The target is a Roadblock/LC7 domain-containing protein from Myxococcia: MQIADVSASDRRNRRSDDLATALRFLLAAQRDRAGLTHLILADSEGMLIAWDGDAAECEELAAYAPFIARGEGYVLDSRRLAGVSVHTFKVRNDEELLLLLRGPGEADSLASTLLSSIEGVARILAR

The starting design is a 64-residue minibinder: MILDLFHRIFYKLLRYAKNRKFKRLAIRYLRMFADASDEEQEKVFEEFMEELKEEFPEVFEEFL

Predicted starting complex, target first:
Amino acid sequence: MQIADVSASDRRNRRSDDLATALRFLLAAQRDRAGLTHLILADSEGMLIAWDGDAAECEELAAYAPFIARGEGYVLDSRRLAGVSVHTFKVRNDEELLLLLRGPGEADSLASTLLSSIEGVARILAR
Amino acid sequence: MILDLFHRIFYKLLRYAKNRKFKRLAIRYLRMFADASDEEQEKVFEEFMEELKEEFPEVFEEFL
């Protein structure tokens, strides 16, 4: 009994895994290049899409990202925000995403990493 | 006050962040607190605790 193991569900899962893998690879490369402790892509609700860094810390920081992006950081413990910056950008005109960076570098020294990361994310999510 | 109490609870709850259903609950209430007036905060807190008790009773019991 040799029946084909491939299904439509498997093809959809492989595409989703390919996107997630591409995003994680991009973030890992940018995190390493910039010397960051965390690089996180989250949706506007604070749910992780992709990340590189300690997993538990990334979950926590992603939850904070929408508040930081709106200037509502006062709701959060300021010590948990050390070295954190959050940047809002749009993909496909209808979806707003959050990129959170954490690390020892100065914000202006990270401009290249920020632009490269946003551009790479937009390309991956476009196809 | 009420906000401080919620922050203590919220930070304890972040260790459950791997549970996506729980994380969405916690984030939704943090946003409701951020938007609430002083008069609304007690109601928001009561709603949070009731939903926590119903949906995540083992987590709720950590605050007894």

The target's site combines acidic residues (Asp43, Glu45, Glu57, Glu59, Glu60, Glu72, Asp77), a hydrophobic stretch (Met47, Ala63, Tyr64, Phe67, Val75, Leu76) and arginines 70, 79 and 80. The binder faces it with two helices and their connecting loop. Nothing here was measured: every structure and binding effect is computed.

Substitutions are always in the binder, and each step is made on, and compared with, the best design so far.

## Step 1: Lys23His

Lys23, in helix 2, forms a salt bridge with target Glu59, hydrogen-bonds to the Gly46 and Glu59 backbones, and rests against Met47 and Ala63. Would Lys23His strengthen binding?

Prediction: No, it weakens, and no reliable bound pose emerges. Shorter and mostly neutral, histidine probably cannot replace lysine's charged tip.

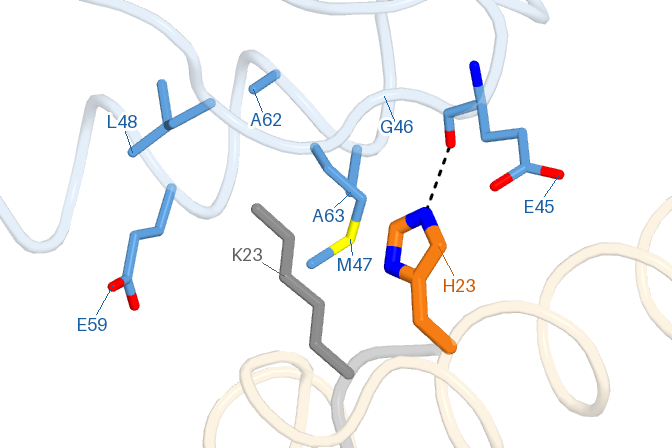
Lys23His near Gly46 and Glu59, with the old side chain gray, the new one orange and target residues blue. Dashes in these pictures mark polar contacts in a single prediction; some don't hold up in repeat predictions, and the text doesn't count them.

## Step 2: Leu30Tyr and Arg31Gly

Both helix 2 residues lean on target Phe67, and Arg31 also sits near the like-charged Arg70. What do Leu30Tyr and Arg31Gly do to binding?

Prediction: Binding strength decreases, leaving the pose uncertain. Tyrosine may crowd Phe67, or glycine may loosen the helix.

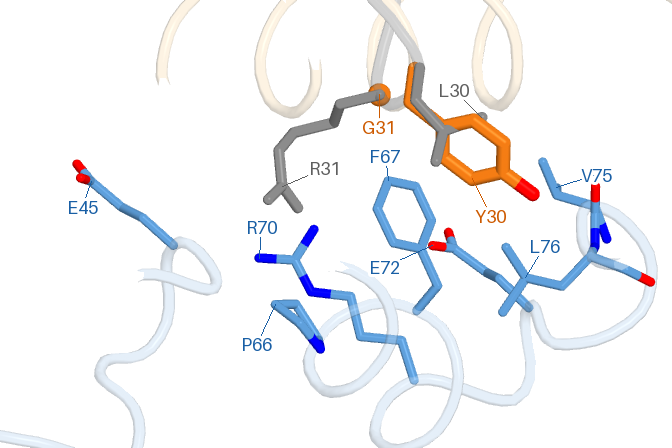
Leu30Tyr and Arg31Gly, overlaid on the earlier pose near target Phe67 and Arg70.

## Step 3: Arg24Asn

Arg24, in helix 2, pairs with target Glu45 and touches Met47. True or false: Arg24Asn makes a weaker binder?

Prediction: True, and the model cannot place it confidently. Asparagine likely lacks the reach and charge that Glu45 calls for.

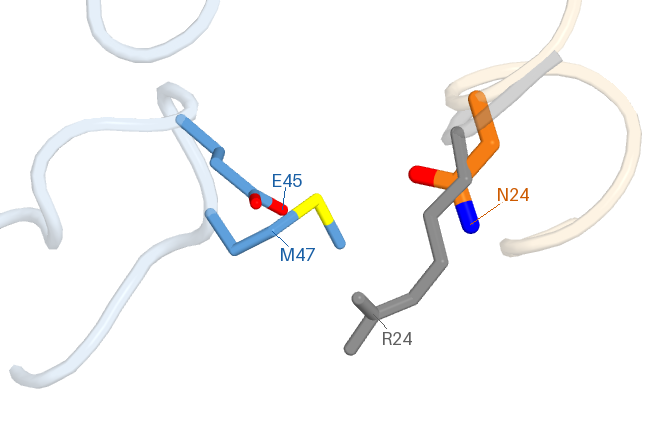
Arg24Asn beside target Glu45 and Met47.

## Step 4: Phe10Ala and Arg31Glu

Phe10, in helix 1, lies against target Tyr64, and Arg31 against Phe67. Would Phe10Ala with Arg31Glu tighten binding?

Prediction: No, it weakens, with no dependable pose. Removing a ring or reversing a charge could each be responsible.

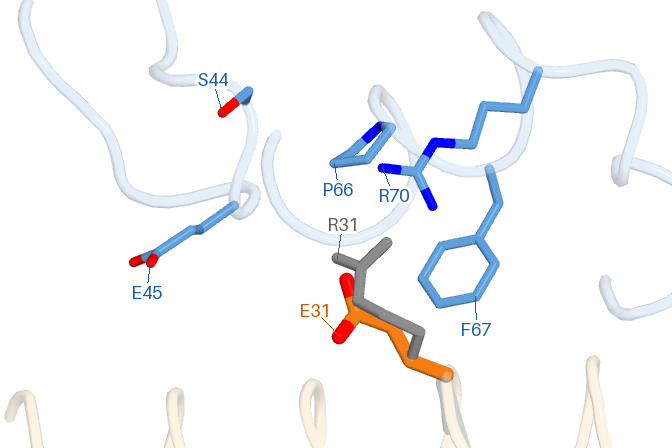
Arg31Glu, overlaid on the earlier pose near target Glu45, Phe67 and Arg70.

## Step 5: Arg31Asp

Arg31 covers target Phe67 but brings positive charge close to Arg70. How does Arg31Asp alone affect binding?

Prediction: Binding strength decreases, and the pose is unresolved. Arginine's long side chain probably contributes more than any repulsion from Arg70 costs.

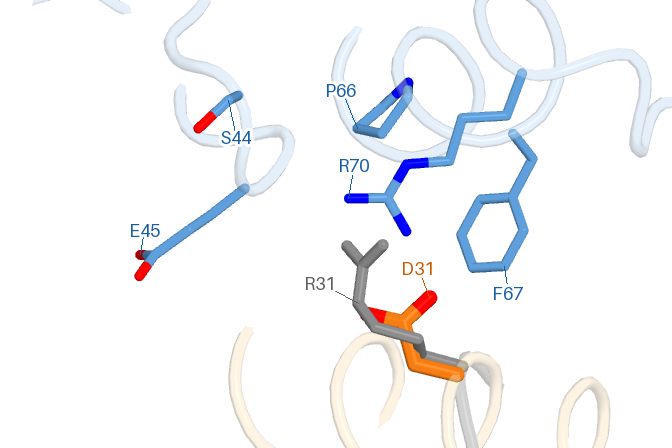
Arg31Asp, overlaid on the earlier pose near target Phe67 and Arg70.

## Step 6: Lys23Arg

Lys23 reaches target Glu59 and the Gly46 backbone. True or false: Lys23Arg, which keeps the charge, weakens binding?

Prediction: True, and no convincing complex forms. Arginine's broad, flat tip may not fit where lysine's compact amine does.

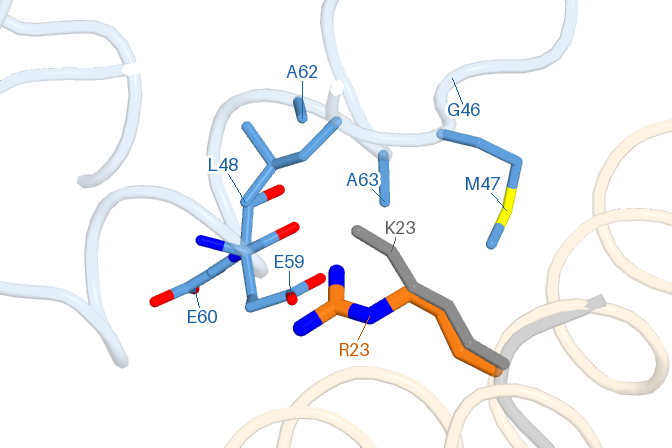
Lys23Arg, overlaid on the earlier pose near target Gly46, Met47 and Glu59.

## Step 7: Leu14Gln and Leu30Ile

Leu14, in helix 1, contacts target Glu60, while Leu30 meets Phe67. With Leu14Gln and Leu30Ile, would binding get stronger?

Prediction: No, it weakens, and placement is uncertain. Added polarity at 14 or altered branching at 30 might disturb packing.

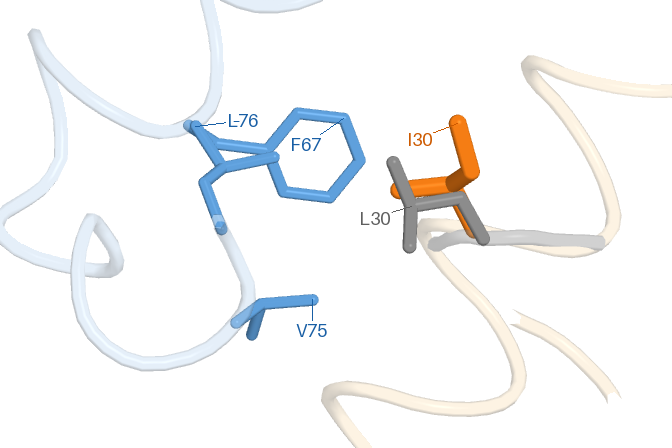
Leu30Ile, overlaid on the earlier pose near target Phe67, Val75 and Leu76.

## Step 8: Lys23Tyr

Lys23 runs past target Met47 and Ala63 toward Glu59. What is the impact of Lys23Tyr?

Prediction: Binding strength decreases, without a trustworthy pose. A bulky, neutral ring seems ill suited to a spot that takes a slender cation.

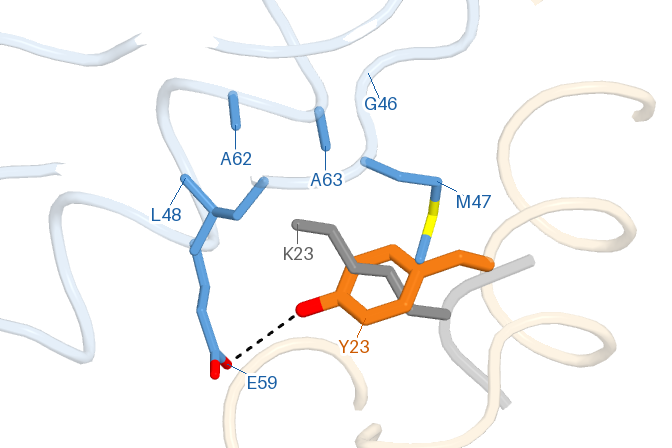
Lys23Tyr among target Gly46, Met47, Glu59 and Ala63.

## Step 9: Arg8Asp and Phe10Met

In helix 1, Arg8 has no lasting target contact and Phe10 touches Tyr64. True or false: Arg8Asp with Phe10Met makes a weaker binder?

Prediction: False, it becomes stronger, and both substitutions carry forward. Asp8 forms a salt bridge with target Arg79, despite nearby Asp77, while Met10 makes no steady contact. Binder His7 settles against Leu76 and Asp77, and binder Arg15 against Ala56. The new bridge may explain the gain, but neither substitution is tested alone.

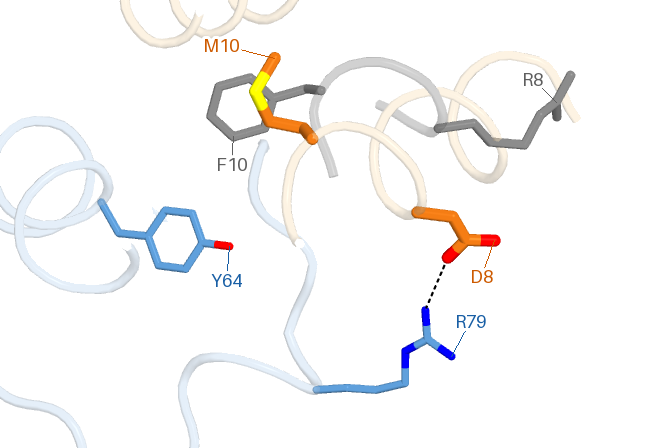
Arg8Asp and Phe10Met with target Arg79 and Tyr64.

## Step 10: His7Gly and Ala17Leu

His7 hydrogen-bonds to the target's Val75 backbone and touches Leu76 and Asp77. Ala17, in the loop, grazes Glu59. Would His7Gly with Ala17Leu strengthen binding?

Prediction: No, it weakens. Leu17 reaches Glu59 and Glu60, but Gly7 loses hold of the target and Asp8's bridge disappears. Those losses plausibly outweigh the added packing.

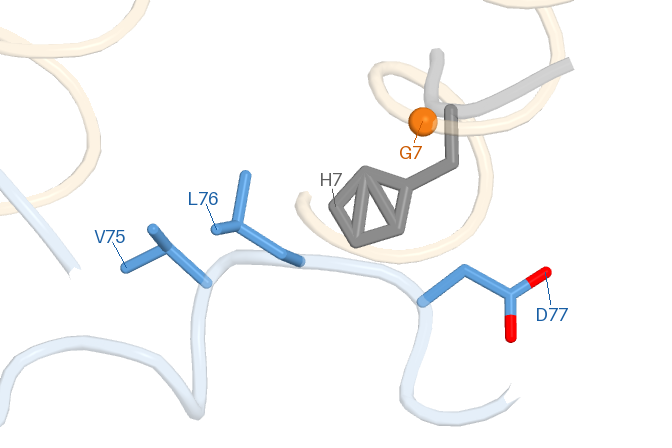
His7Gly beside target Val75, Leu76 and Asp77.

## Step 11: Tyr11Phe

Tyr11, in helix 1, rests on target Arg80. How does Tyr11Phe affect binding?

Prediction: Binding strength decreases. Phe11 touches both Glu60 and Arg80, but Asp8's bridge to Arg79 is lost. These charged neighbours may prefer a side chain with a hydroxyl.

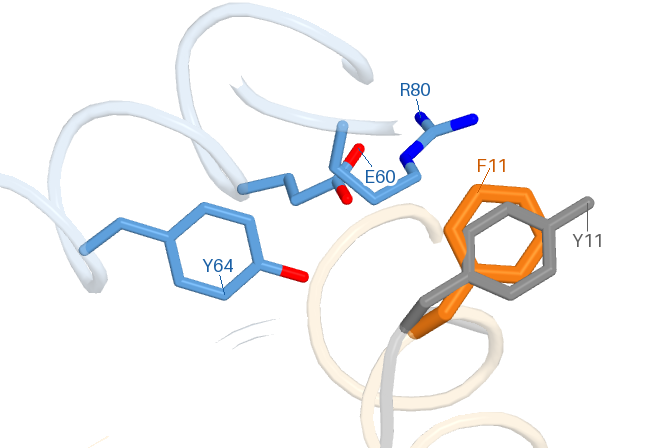
Tyr11Phe near target Glu60, Tyr64 and Arg80.

## Step 12: His7Met and Leu14Phe

His7 holds the target's Val75 backbone, and Leu14 nestles against Glu60, Ala63 and Tyr64. True or false: His7Met with Leu14Phe weakens binding?

Prediction: True. Phe14 keeps the same partners, but Met7 retains only Leu76, and Asp8's bridge breaks. Lost polar contacts or a crowding ring could be the cause.

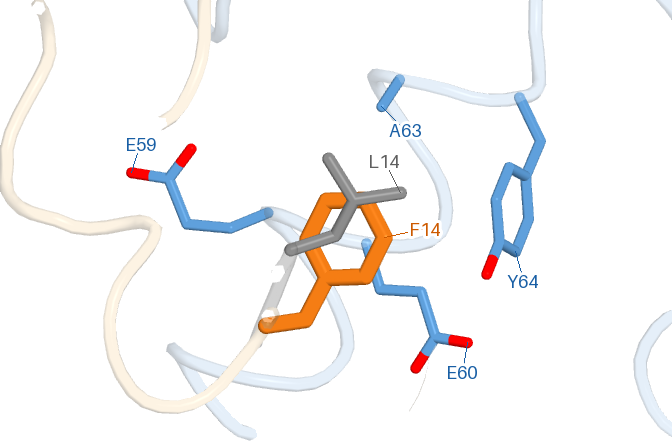
Leu14Phe against target Glu60, Ala63 and Tyr64.

## Step 13: Arg31Ala

Besides covering target Phe67, Arg31 now forms a salt bridge with Glu72. Would Arg31Ala improve binding?

Prediction: No, it weakens sharply, and the model finds no settled pose. Alanine presumably gives up both packing and charge pairing.

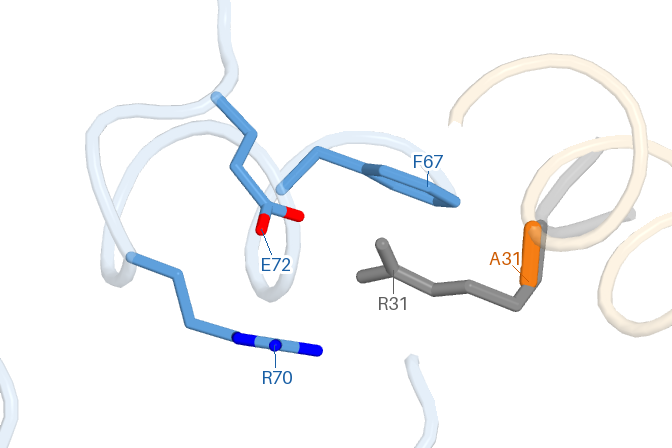
Arg31Ala, overlaid on the earlier pose near target Phe67, Arg70 and Glu72.

## Step 14: Asn19Ser

Asn19 sits in the loop, with no consistent target contact. What does Asn19Ser do to binding?

Prediction: Binding strength increases greatly, and Ser19 is kept. It only brushes target Met47, but binder Lys18 now meets Glu59, and binder Arg20 forms salt bridges with Asp43 and Glu45. Some contacts go, including His7's backbone hydrogen bond. Serine probably acts indirectly, letting the loop position its neighbours better.

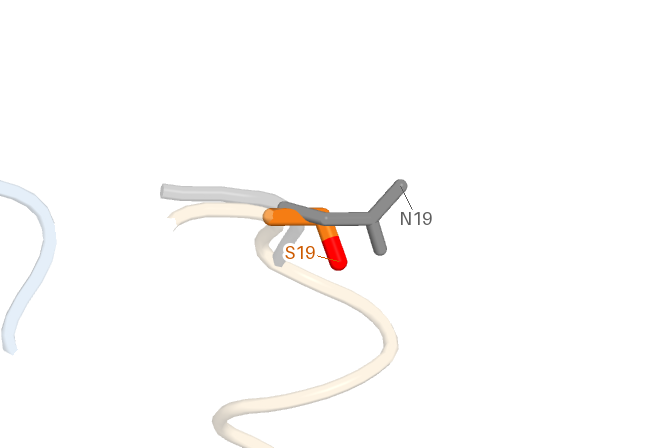
Asn19Ser, with the old binder overlaid on the new pose and no target residue close enough to draw.

## Step 15: Lys23Glu and Ala34Ser

Lys23 still pairs with target Glu59, and Ala34, in helix 2, touches Val75. True or false: Lys23Glu with Ala34Ser makes a weaker binder?

Prediction: True, far weaker, with no credible pose. Glu23 would likely repel Glu59, though a polar serine beside Val75 may also contribute.

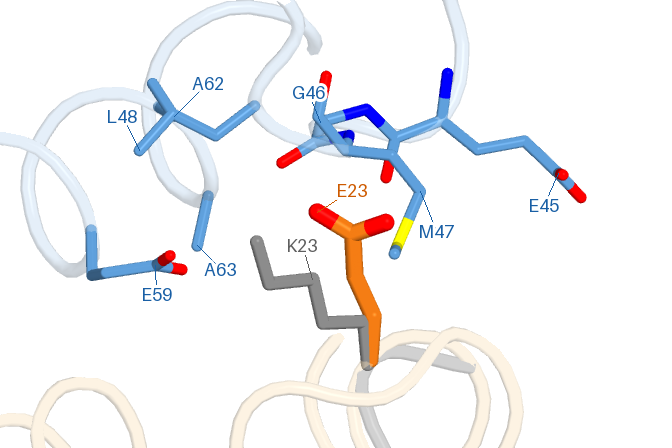
Lys23Glu, overlaid on the earlier pose near target Gly46 and Glu59.

## Step 16: Arg20Gly

Arg20, early in helix 2, bridges to target Asp43 and Glu45 and lies along Met47. Would Arg20Gly strengthen binding?

Prediction: No, it weakens greatly. Gly20 makes no lasting contact, and binder Asp8 and Lys18 lose their partners too. Arginine apparently anchors the binder to this acidic loop.

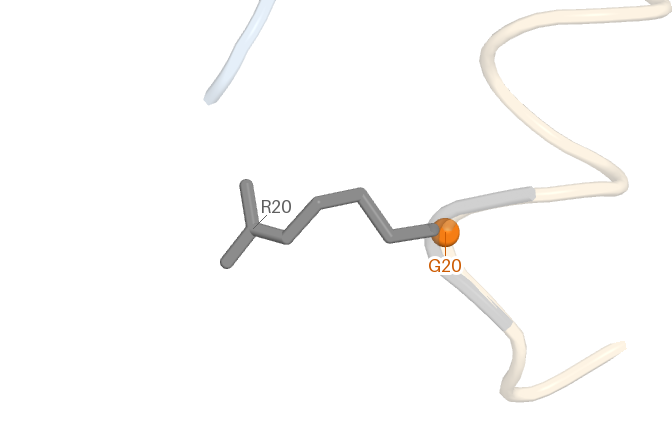
Arg20Gly, with the old binder overlaid on the new pose and no target residue close enough to draw.

## Step 17: Ile27His

Ile27, midway along helix 2, contacts target Phe67. What is the impact of Ile27His?

Prediction: Binding strength increases, and His27 carries forward. It stays against Phe67 and adds a hydrogen bond to the Ala63 backbone. A ring that both packs and bonds seems to suit this spot.

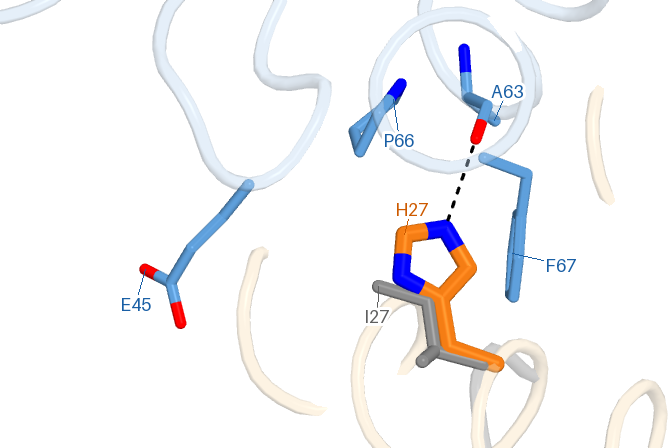
Ile27His beside target Ala63 and Phe67.

## Step 18: Tyr11Ser

Tyr11 now lies against target Glu60 and Arg80. True or false: Tyr11Ser weakens binding?

Prediction: False; binding barely shifts, and Tyr11 stays. Ser11 hydrogen-bonds to both residues, and binder Asp8 gains a bridge to Arg80. Polar contacts may offset the lost ring, consistent with a useful hydroxyl here.

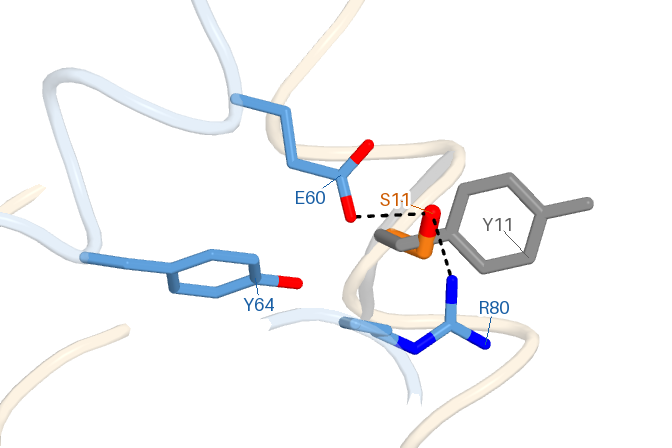
Tyr11Ser near target Glu60 and Arg80.

## Step 19: Leu30Val

Leu30 sits against target Phe67 and Leu76. Would Leu30Val make binding stronger?

Prediction: No, it weakens sharply. Val30 keeps Phe67 but trades Leu76 for Val75, and binder Ala34 loses Tyr74. Leucine's length and shape probably fill this hydrophobic patch better.

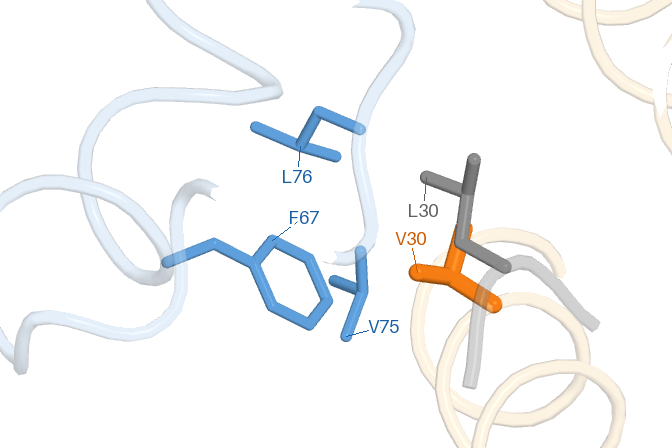
Leu30Val among target Phe67, Val75 and Leu76.

## What this target wants

The best design comes from step 17 and carries Arg8Asp, Phe10Met, Asn19Ser and Ile27His: MILDLFHDIMYKLLRYAKSRKFKRLAHRYLRMFADASDEEQEKVFEEFMEELKEEFPEVFEEFL

Its interface is confidently modelled, and its predicted binding is far stronger than the starting design's.

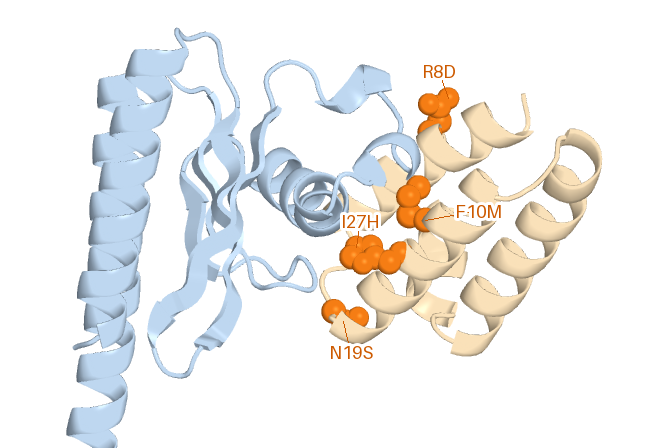
The final complex, target pale blue and binder pale orange, with substituted side chains as orange spheres.

Along binder helix 2, the predictions favor long, positive side chains facing target acids: Arg20 for Asp43 and Glu45, Arg24 for Glu45, Lys23 for Glu59, and Arg31 for Glu72. Around target Phe67, they favor Leu30 for hydrophobic packing and His27 for packing plus a backbone hydrogen bond. In the binder's loop, they prefer serine to asparagine at 19.

On helix 1, they favor a hydroxyl at 11, from tyrosine or serine. His7, Leu14 and the pairing of Asp8 (facing target Arg79) with Met10 also look useful, though that evidence comes from double substitutions.

The predictions argue against shortening the arginines at 20, 24 and 31, shrinking Leu30, or replacing Lys23, even with arginine.